Side-chain substitutions in a minibinder for a cupin protein

A site made largely of β-strands poses two chemical problems at once. Exposed backbone groups need hydrogen-bond partners, while the side chains beside them need neighbours of suitable size and polarity. Here such a site belongs to a cupin domain-containing protein from an unclassified Novosphingobium, and the partner is a 68-residue minibinder. All structures are predicted, and each effect comes from a computed rating of the interface, not a measurement.

Target sequence, possibly a single domain of the protein: MRYALALLGLIAAQAVLADTPASAPPPPMDVHYDVPQDKGPQHVNAVLRVFPVGGSSGWHTHPGAEIAYLIEGEMTLERAGQPTRTLRAGESFMVPRGLAHNGANIGKVPARLAITYVTDKDAPVRGPTPAPQHADH

Starting binder: MRWRRPPDARTTRDGENVTASFDLEFSNITATIRPPSPDTIIADLDFGGTTVRAVLSDDGEIEVYVRR

Computed backbone of the complex, before any changes:
Amino acid sequence: MRYALALLGLIAAQAVLADTPASAPPPPMDVHYDVPQDKGPQHVNAVLRVFPVGGSSGWHTHPGAEIAYLIEGEMTLERAGQPTRTLRAGESFMVPRGLAHNGANIGKVPARLAITYVTDKDAPVRGPTPAPQHADH
Amino acid sequence: MRWRRPPDARTTRDGENVTASFDLEFSNITATIRPPSPDTIIADLDFGGTTVRAVLSDDGEIEVYVRR
Repeated sequence: MRYALALLGLIAAQAVLADTPASAPPPPMDVHYDVPQDKGPQHVNAVLRVFPVGGSSGWHTHPGAEIAYLIEGEMTLERAGQPTRTLRAGESFMVPRGLAHNGANIGKVPARLAITYVTDKDAPVRGPTPAPQHADH
Repeated sequence: MRWRRPPDARTTRDGENVTASFDLEFSNITATIRPPSPDTIIADLDFGGTTVRAVLSDDGEIEVYVRR
């Protein structure tokens, strides 16, 4: 088994004999999302997804939350009723249950996206939907 | 508690896409994404006292670990 690495677990543990608070590295930044979901059993999919240059997910929804981190590349994220975001490597996002969205690779390299889906057990993980111009009133 | 693999975990591949699937029970969920390293850790998610950690291995697969 390859080692599991949580590289940002140690913060500013530097020369403790010297008082150097002005040189401390920035703390790791947790990103917090309130995830509206029901209690009870959930189906989890942890996914590495690669989008070829010019590729997209198409408009779709999930019966639960999508929590994602862009490992490499540059993408747009369109979520119904929200301004389009441009995402760069190192950025994350959350898509709540039932929100129509579309991710597209606008960069020059394949985009690598780490996604965790937490969805209703016994439901399909995604459902295609039309682009939201009619769904958003 | 210590890290463990979900006993029902199943892995599928579709081209370059890799999925690990398993069931988990949540209550009172808020998710915290910890910024991973750029090239090895993809997520470290805390769901109401249950932590899910997803790790990219050197061969491009996702390994999933759960801790309570």

At the start, binder strand 2 pairs with the target backbone from G40 to L48, and binder strand 3 pairs with target V31 and Y33. A script chooses the substitutions. Each mutant is made from, and compared with, the parent sequence, meaning the best design so far. Residues belong to the binder unless marked as the target's.

1. A20->N + P36->Y. A20 in strand 2 pairs with the backbone of target A46, and loop residue P36 rests on target Y69. The mutant ranks far worse. N20 keeps the pairing, but Y36 finds no stable partner and the binder shifts. Either a larger polar group at 20 or the loss of proline's compact ring could be responsible.

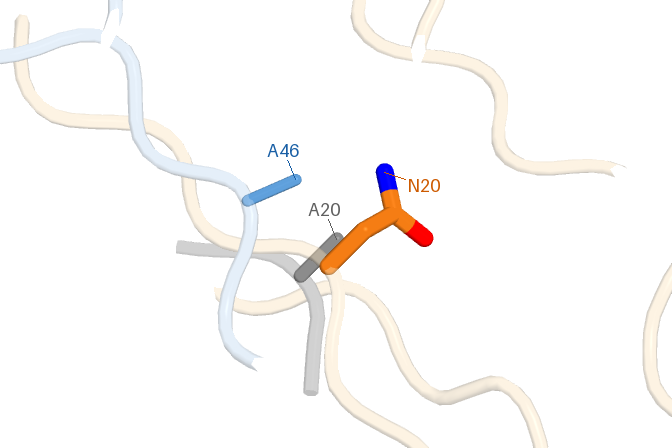
A20->N beside target A46, with the old side chain gray, the new one orange and the target blue. The close-ups each come from a single predicted structure, whose polar contacts are dashed; the text counts only contacts that most of the models share.

2. I41->V + L56->F. I41 in strand 4 has no lasting target contact, while L56 in strand 5 touches target L48. Computed binding goes up sharply, and this becomes the parent sequence. The binder repositions, with V41 against target Y69, I71 and A114, and F56 across target A46, V47, L48, A114 and I115. I29 also gains backbone pairing with target V35. The new pair probably fits this nonpolar surface more closely, though their contributions cannot be separated.

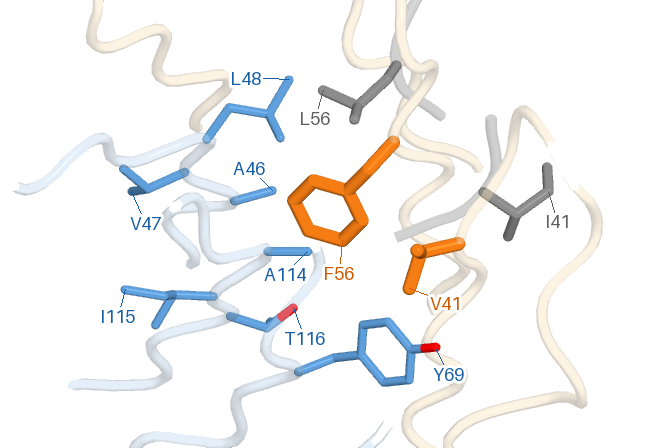
L56->F and I41->V with target A46, V47, L48, Y69, A114, I115 and T116.

3. I33->Y + G60->W. I33 in strand 3 pairs with target V31 and lies against target I67 and Y69; G60 in strand 6 grazes target L48. The modelled interface deteriorates greatly. W60 reaches target L48, V50 and R112, but Y33 leaves target Y69 and pairs with target M29, while I29 loses its backbone pairing. Disturbing strand 3 may cost more than the tryptophan adds.

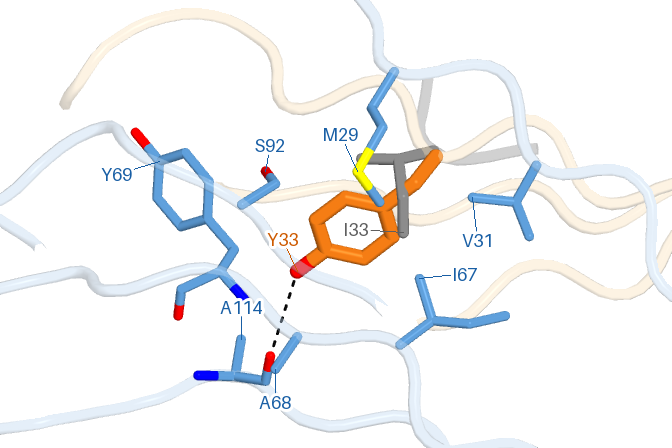
I33->Y among target M29, V31, I67, Y69 and S92.

4. T19->Y + T32->F. T19 in strand 2 touches target N45 and V47. T32 in strand 3 touches target D30 and hydrogen-bonds to target H32. This mutant scores far below the parent sequence. Y19 retains only target V47, and F32 meets target H32 without a hydrogen bond. Small hydroxyl-bearing side chains appear to suit these partly polar surroundings better than rings do.

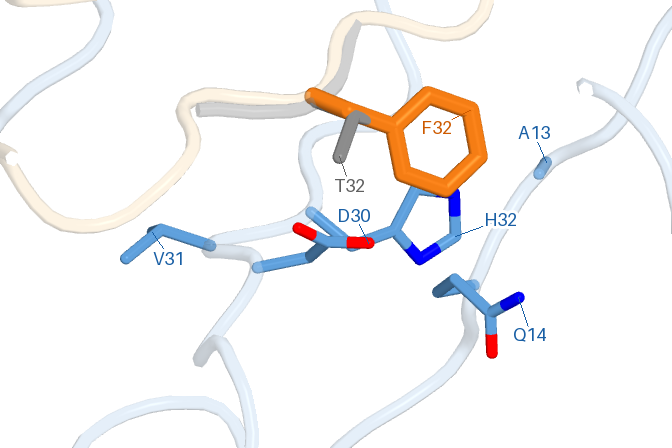
T32->F near target D30, V31 and H32, with the old binder overlaid on the new pose.

5. L24->I + V41->A. L24 in strand 2 pairs with target Q42, and V41 contacts target Y69, I71 and A114. Together the substitutions are expected to hurt badly. I24 keeps its pairing, whereas A41 reaches only target Y69. Alanine is probably too short to cover this patch, although the altered branching at 24 may also matter.

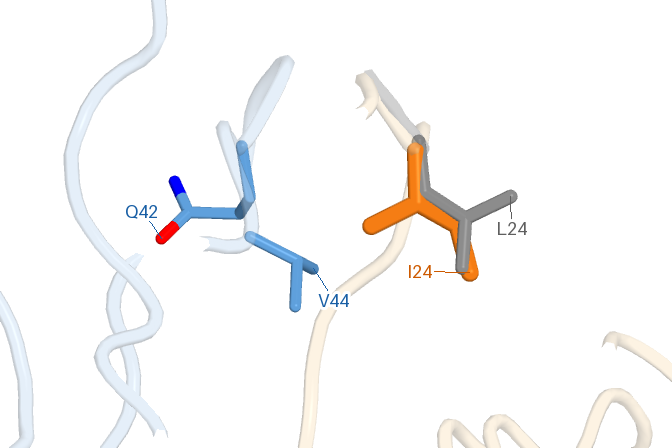
L24->I beside target Q42 and V44.

6. N28->R + P36->W. Both sit in loops, where N28 hydrogen-bonds to the backbone of target Q37 and P36 meets target Y69. Computed binding goes down steeply. R28 only brushes target Q37, and W36 has no consistent contact. As in mutant 1, an aromatic ring fails to take over from proline, and arginine may be too long for the close hydrogen bond.

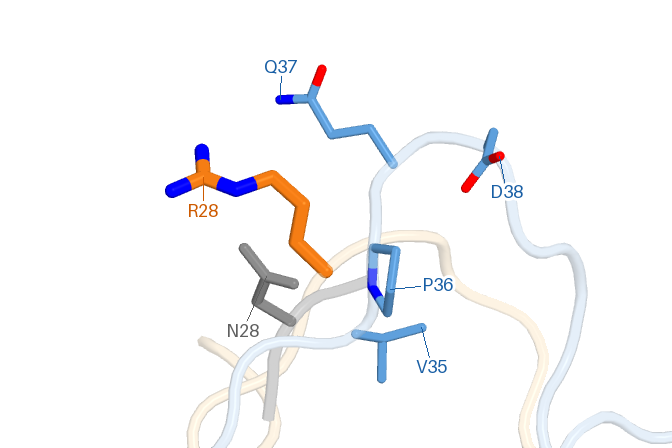
N28->R beside target V35, P36, Q37 and D38.

7. F26->V + R34->M. F26 in strand 2 leans on target Q42, and loop residue R34 forms a salt bridge with target D30. The result ranks far worse than the parent sequence. V26 still touches target Q42, but M34 merely skims target M29 and D30. Losing the charge pair is a plausible cause, as is the reduced bulk at 26.

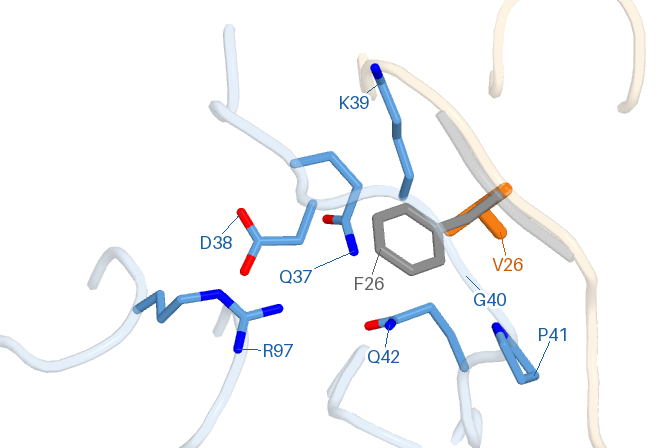
F26->V with target Q37 through Q42 and R97.

8. N28->D + T30->V. N28 bonds to the backbone of target Q37, while T30 in strand 3 lightly touches target Y33 and D34. The modelled interface improves, and both substitutions join the parent sequence. D28 preserves the hydrogen bond, and V30 remains in only light contact. The contacts do not explain the gain; valine's preference for strands is one possibility.

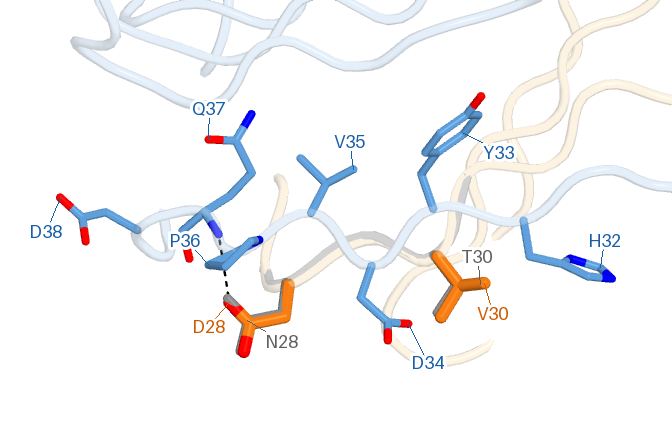
N28->D and T30->V along target H32 through D38.

9. S27->P + D58->T. These loop residues lie at the fringe, S27 near target Q37 and K39, and D58 near target R112. A large drop in computed binding follows. P27 stays peripheral, and T58 gains a backbone hydrogen bond to target R112, although P35 leaves target D30. The contacts offer little explanation; proline or branched threonine may constrain its loop unfavourably.

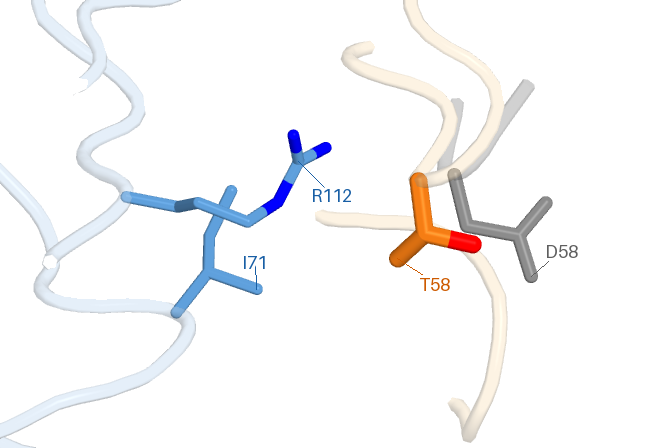
D58->T near target I71 and R112.

10. I33->V + D58->T. I33 pairs with target V31 and spans target I67 and Y69, while D58 just reaches target R112. The pair scores far below the parent sequence. V33 keeps the pairing but exchanges target I67 for target S92, and T58 grazes target I71. Shortening residue 33 may loosen the packing, but T58, shared with mutant 9, is also suspect.

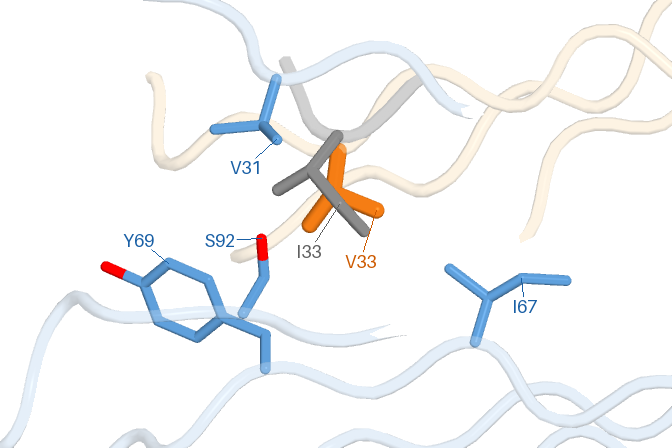
I33->V with target V31, I67, Y69 and S92, the old binder superposed on the new pose.

11. E25->D + F26->A. In strand 2, E25 lies on target G40 and P41. In the present parent sequence, F26 pairs with target G40 and contacts target Q42, V44 and V118. The mutant ranks worse. D25 scarcely reaches its neighbours, and A26 keeps the pairing but loses both target valines. Backbone bonding apparently does not replace side-chain coverage here.

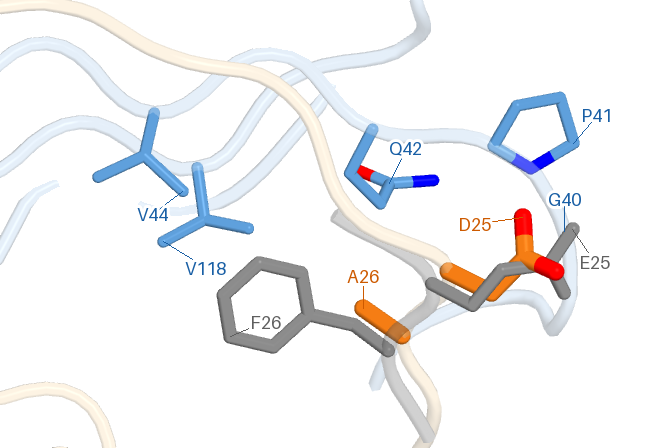
F26->A and E25->D with target G40, P41, Q42, V44 and V118.

12. L24->I + I33->V. L24 pairs with target Q42; I33 pairs with target V31 and touches target I67 and Y69. Computed binding goes down. Both pairings survive, but V33 again trades target I67 for target S92, and P36 leaves target Y69. Of the residues tried at 33, only isoleucine reaches both target I67 and Y69, which may be its advantage.

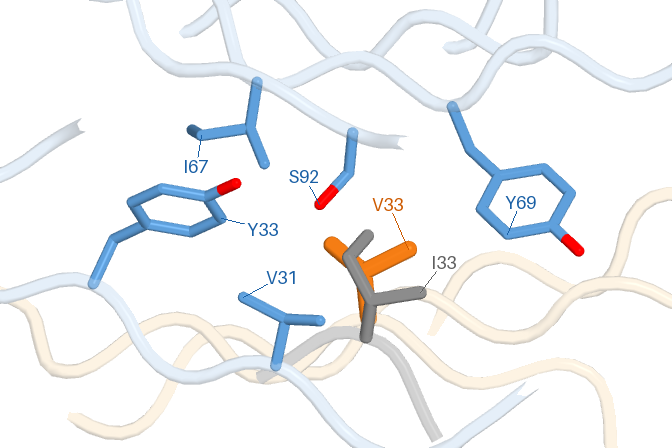
I33->V among target V31, Y33, I67, Y69 and S92.

13. N17->Q + F56->I. N17 in strand 2 touches target R49 and bonds to the backbone of target V50. F56 covers target A46, V47, L48, A114 and I115. The modelled interface deteriorates severely. Q17 loses the hydrogen bond, and I56 touches only target L48, as the original leucine does. An aliphatic side chain seems unable to match the ring's reach, though glutamine may share the blame.

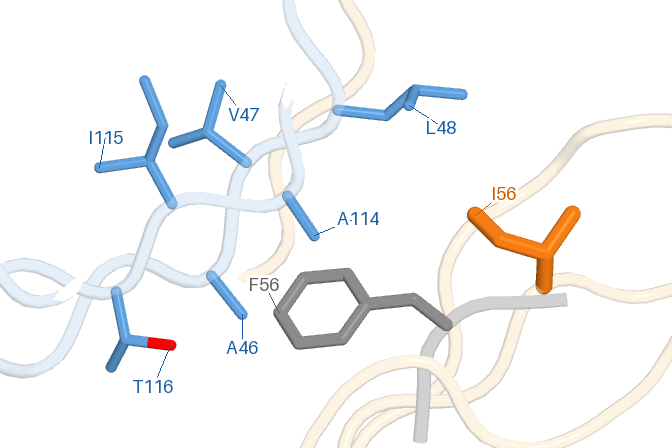
F56->I facing target A46, V47, L48, A114, I115 and T116.

14. A20->V + I29->V. A20 pairs with target A46. I29 in strand 3 pairs with target V35 and nestles among target V35, Q37 and V118. This combination is expected to hurt. Both backbone pairings persist, but V29 loses its side-chain contacts and V20 adds none. The extra carbon of isoleucine probably supplies useful reach.

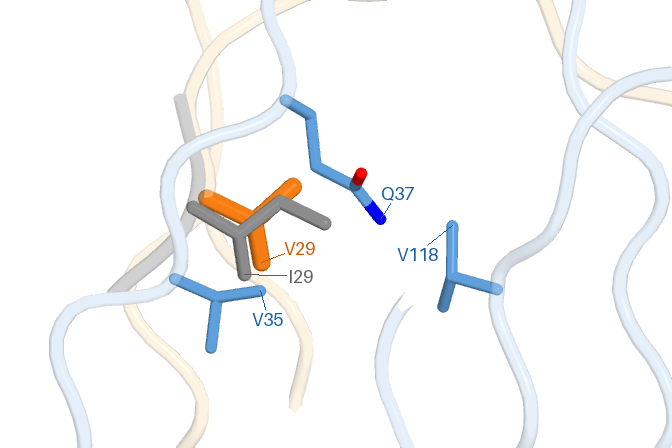
I29->V beside target V35, Q37 and V118.

15. F56->Y + D58->S. F56 occupies the patch around target L48 and A114, and D58 lightly touches target R112. The mutant ranks about the same, so the parent sequence stays. Y56 retains most of the packing and hydrogen-bonds to target T116 and the backbone of target I115; S58 remains peripheral. The new bonds may only repay the cost of taking a hydroxyl out of water.

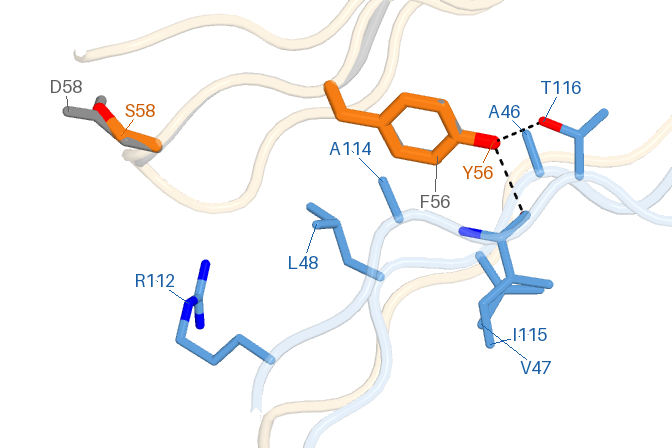
F56->Y and D58->S with target A46 through L48, R112 and A114 through T116.

16. N17->Q + L45->M. N17 contacts target R49 and bonds to target V50, while L45 in strand 4 skims target I67, T116 and V118. Computed binding goes down markedly. M45 settles against target T116, but Q17 touches only target V47, and D28 loses its bond to target Q37. As in mutant 13, the longer amide seems misplaced for bonding to target V50.

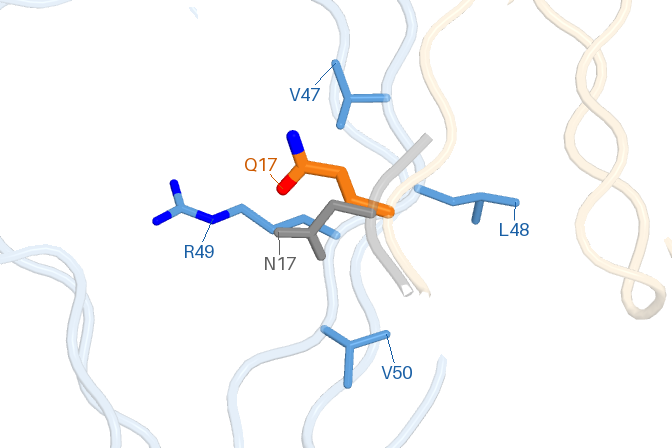
N17->Q beside target V47, L48, R49 and V50.

17. T32->E + F56->A. T32 touches target D30 and bonds to target H32; F56 bridges the target strands carrying L48 and A114. These substitutions score far below the parent sequence. A56 hardly reaches the target, E32 loses the hydrogen bond, and the R34 salt bridge disappears. Removing the ring probably leaves a gap, and glutamate may repel target D30.

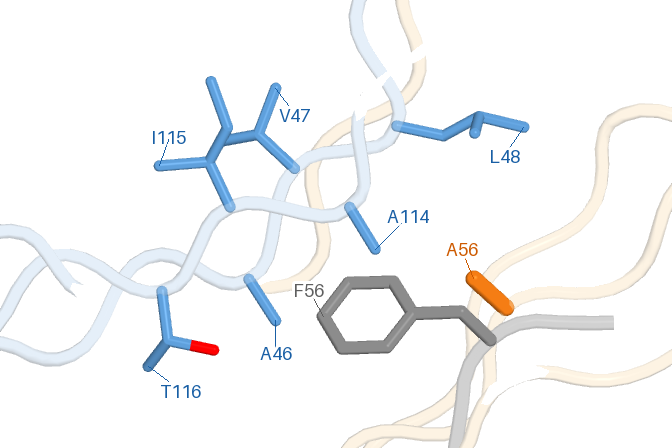
F56->A opposite target A46, V47, L48, A114, I115 and T116.

18. G60->L + V64->I. Both lie in strand 6, with G60 grazing target L48 and V64 grazing target A46. The mutant ranks worse. Neither larger residue makes firm contact, while E16 leaves target V50 and N17 no longer rests on target R49. Added bulk may displace the nearby end of strand 2, or position 60 may need glycine's backbone freedom.

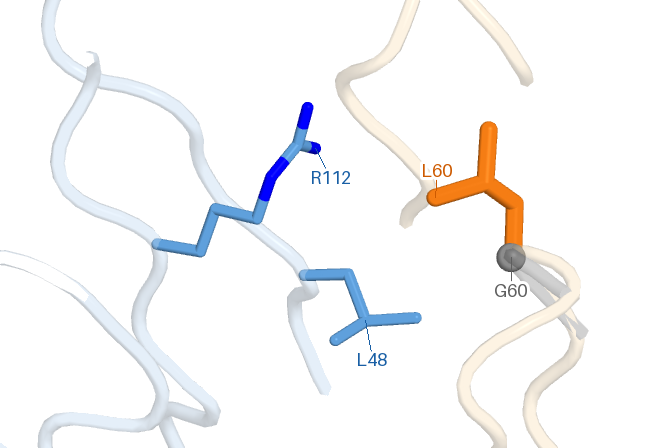
G60->L near target L48 and R112, with the old binder overlaid on the new pose.

The best design is mutant 8, which carries N28->D + T30->V + I41->V + L56->F. It ranks far better than the starting binder, and its interface is predicted with confidence.

Final binder: MRWRRPPDARTTRDGENVTASFDLEFSDIVATIRPPSPDTVIADLDFGGTTVRAVFSDDGEIEVYVRR

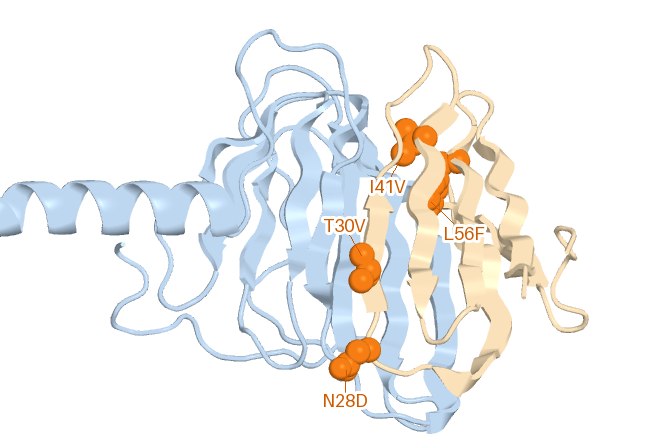
The final complex, with the target pale blue, the binder pale orange and side chains that differ from the start as orange spheres.

For this target, the predictions favor a binder that pairs with two backbone stretches, target G40 to L48 and V31 to V35, and covers the adjoining nonpolar surface. They favor an aromatic ring at binder position 56, with phenylalanine and tyrosine faring similarly, together with valine at 41. Isoleucines at 29 and 33, phenylalanine at 26 and proline at 36 complete the packing. The favored polar contacts come from asparagine at 17 to target V50, aspartate at 28 to target Q37, threonine at 32 to target H32 and arginine at 34 to target D30.

The predictions disfavor shrinking the side chains at 26, 29, 33 or 56, going smaller than valine at 41, lengthening those at 17 or 28, enlarging those at 20 or 60, placing aromatic rings at 19, 32, 33 or 36, and putting threonine at 58. Because every mutant carries two substitutions, these preferences are inferences, firmest where the same loss of contact recurs in different mutants.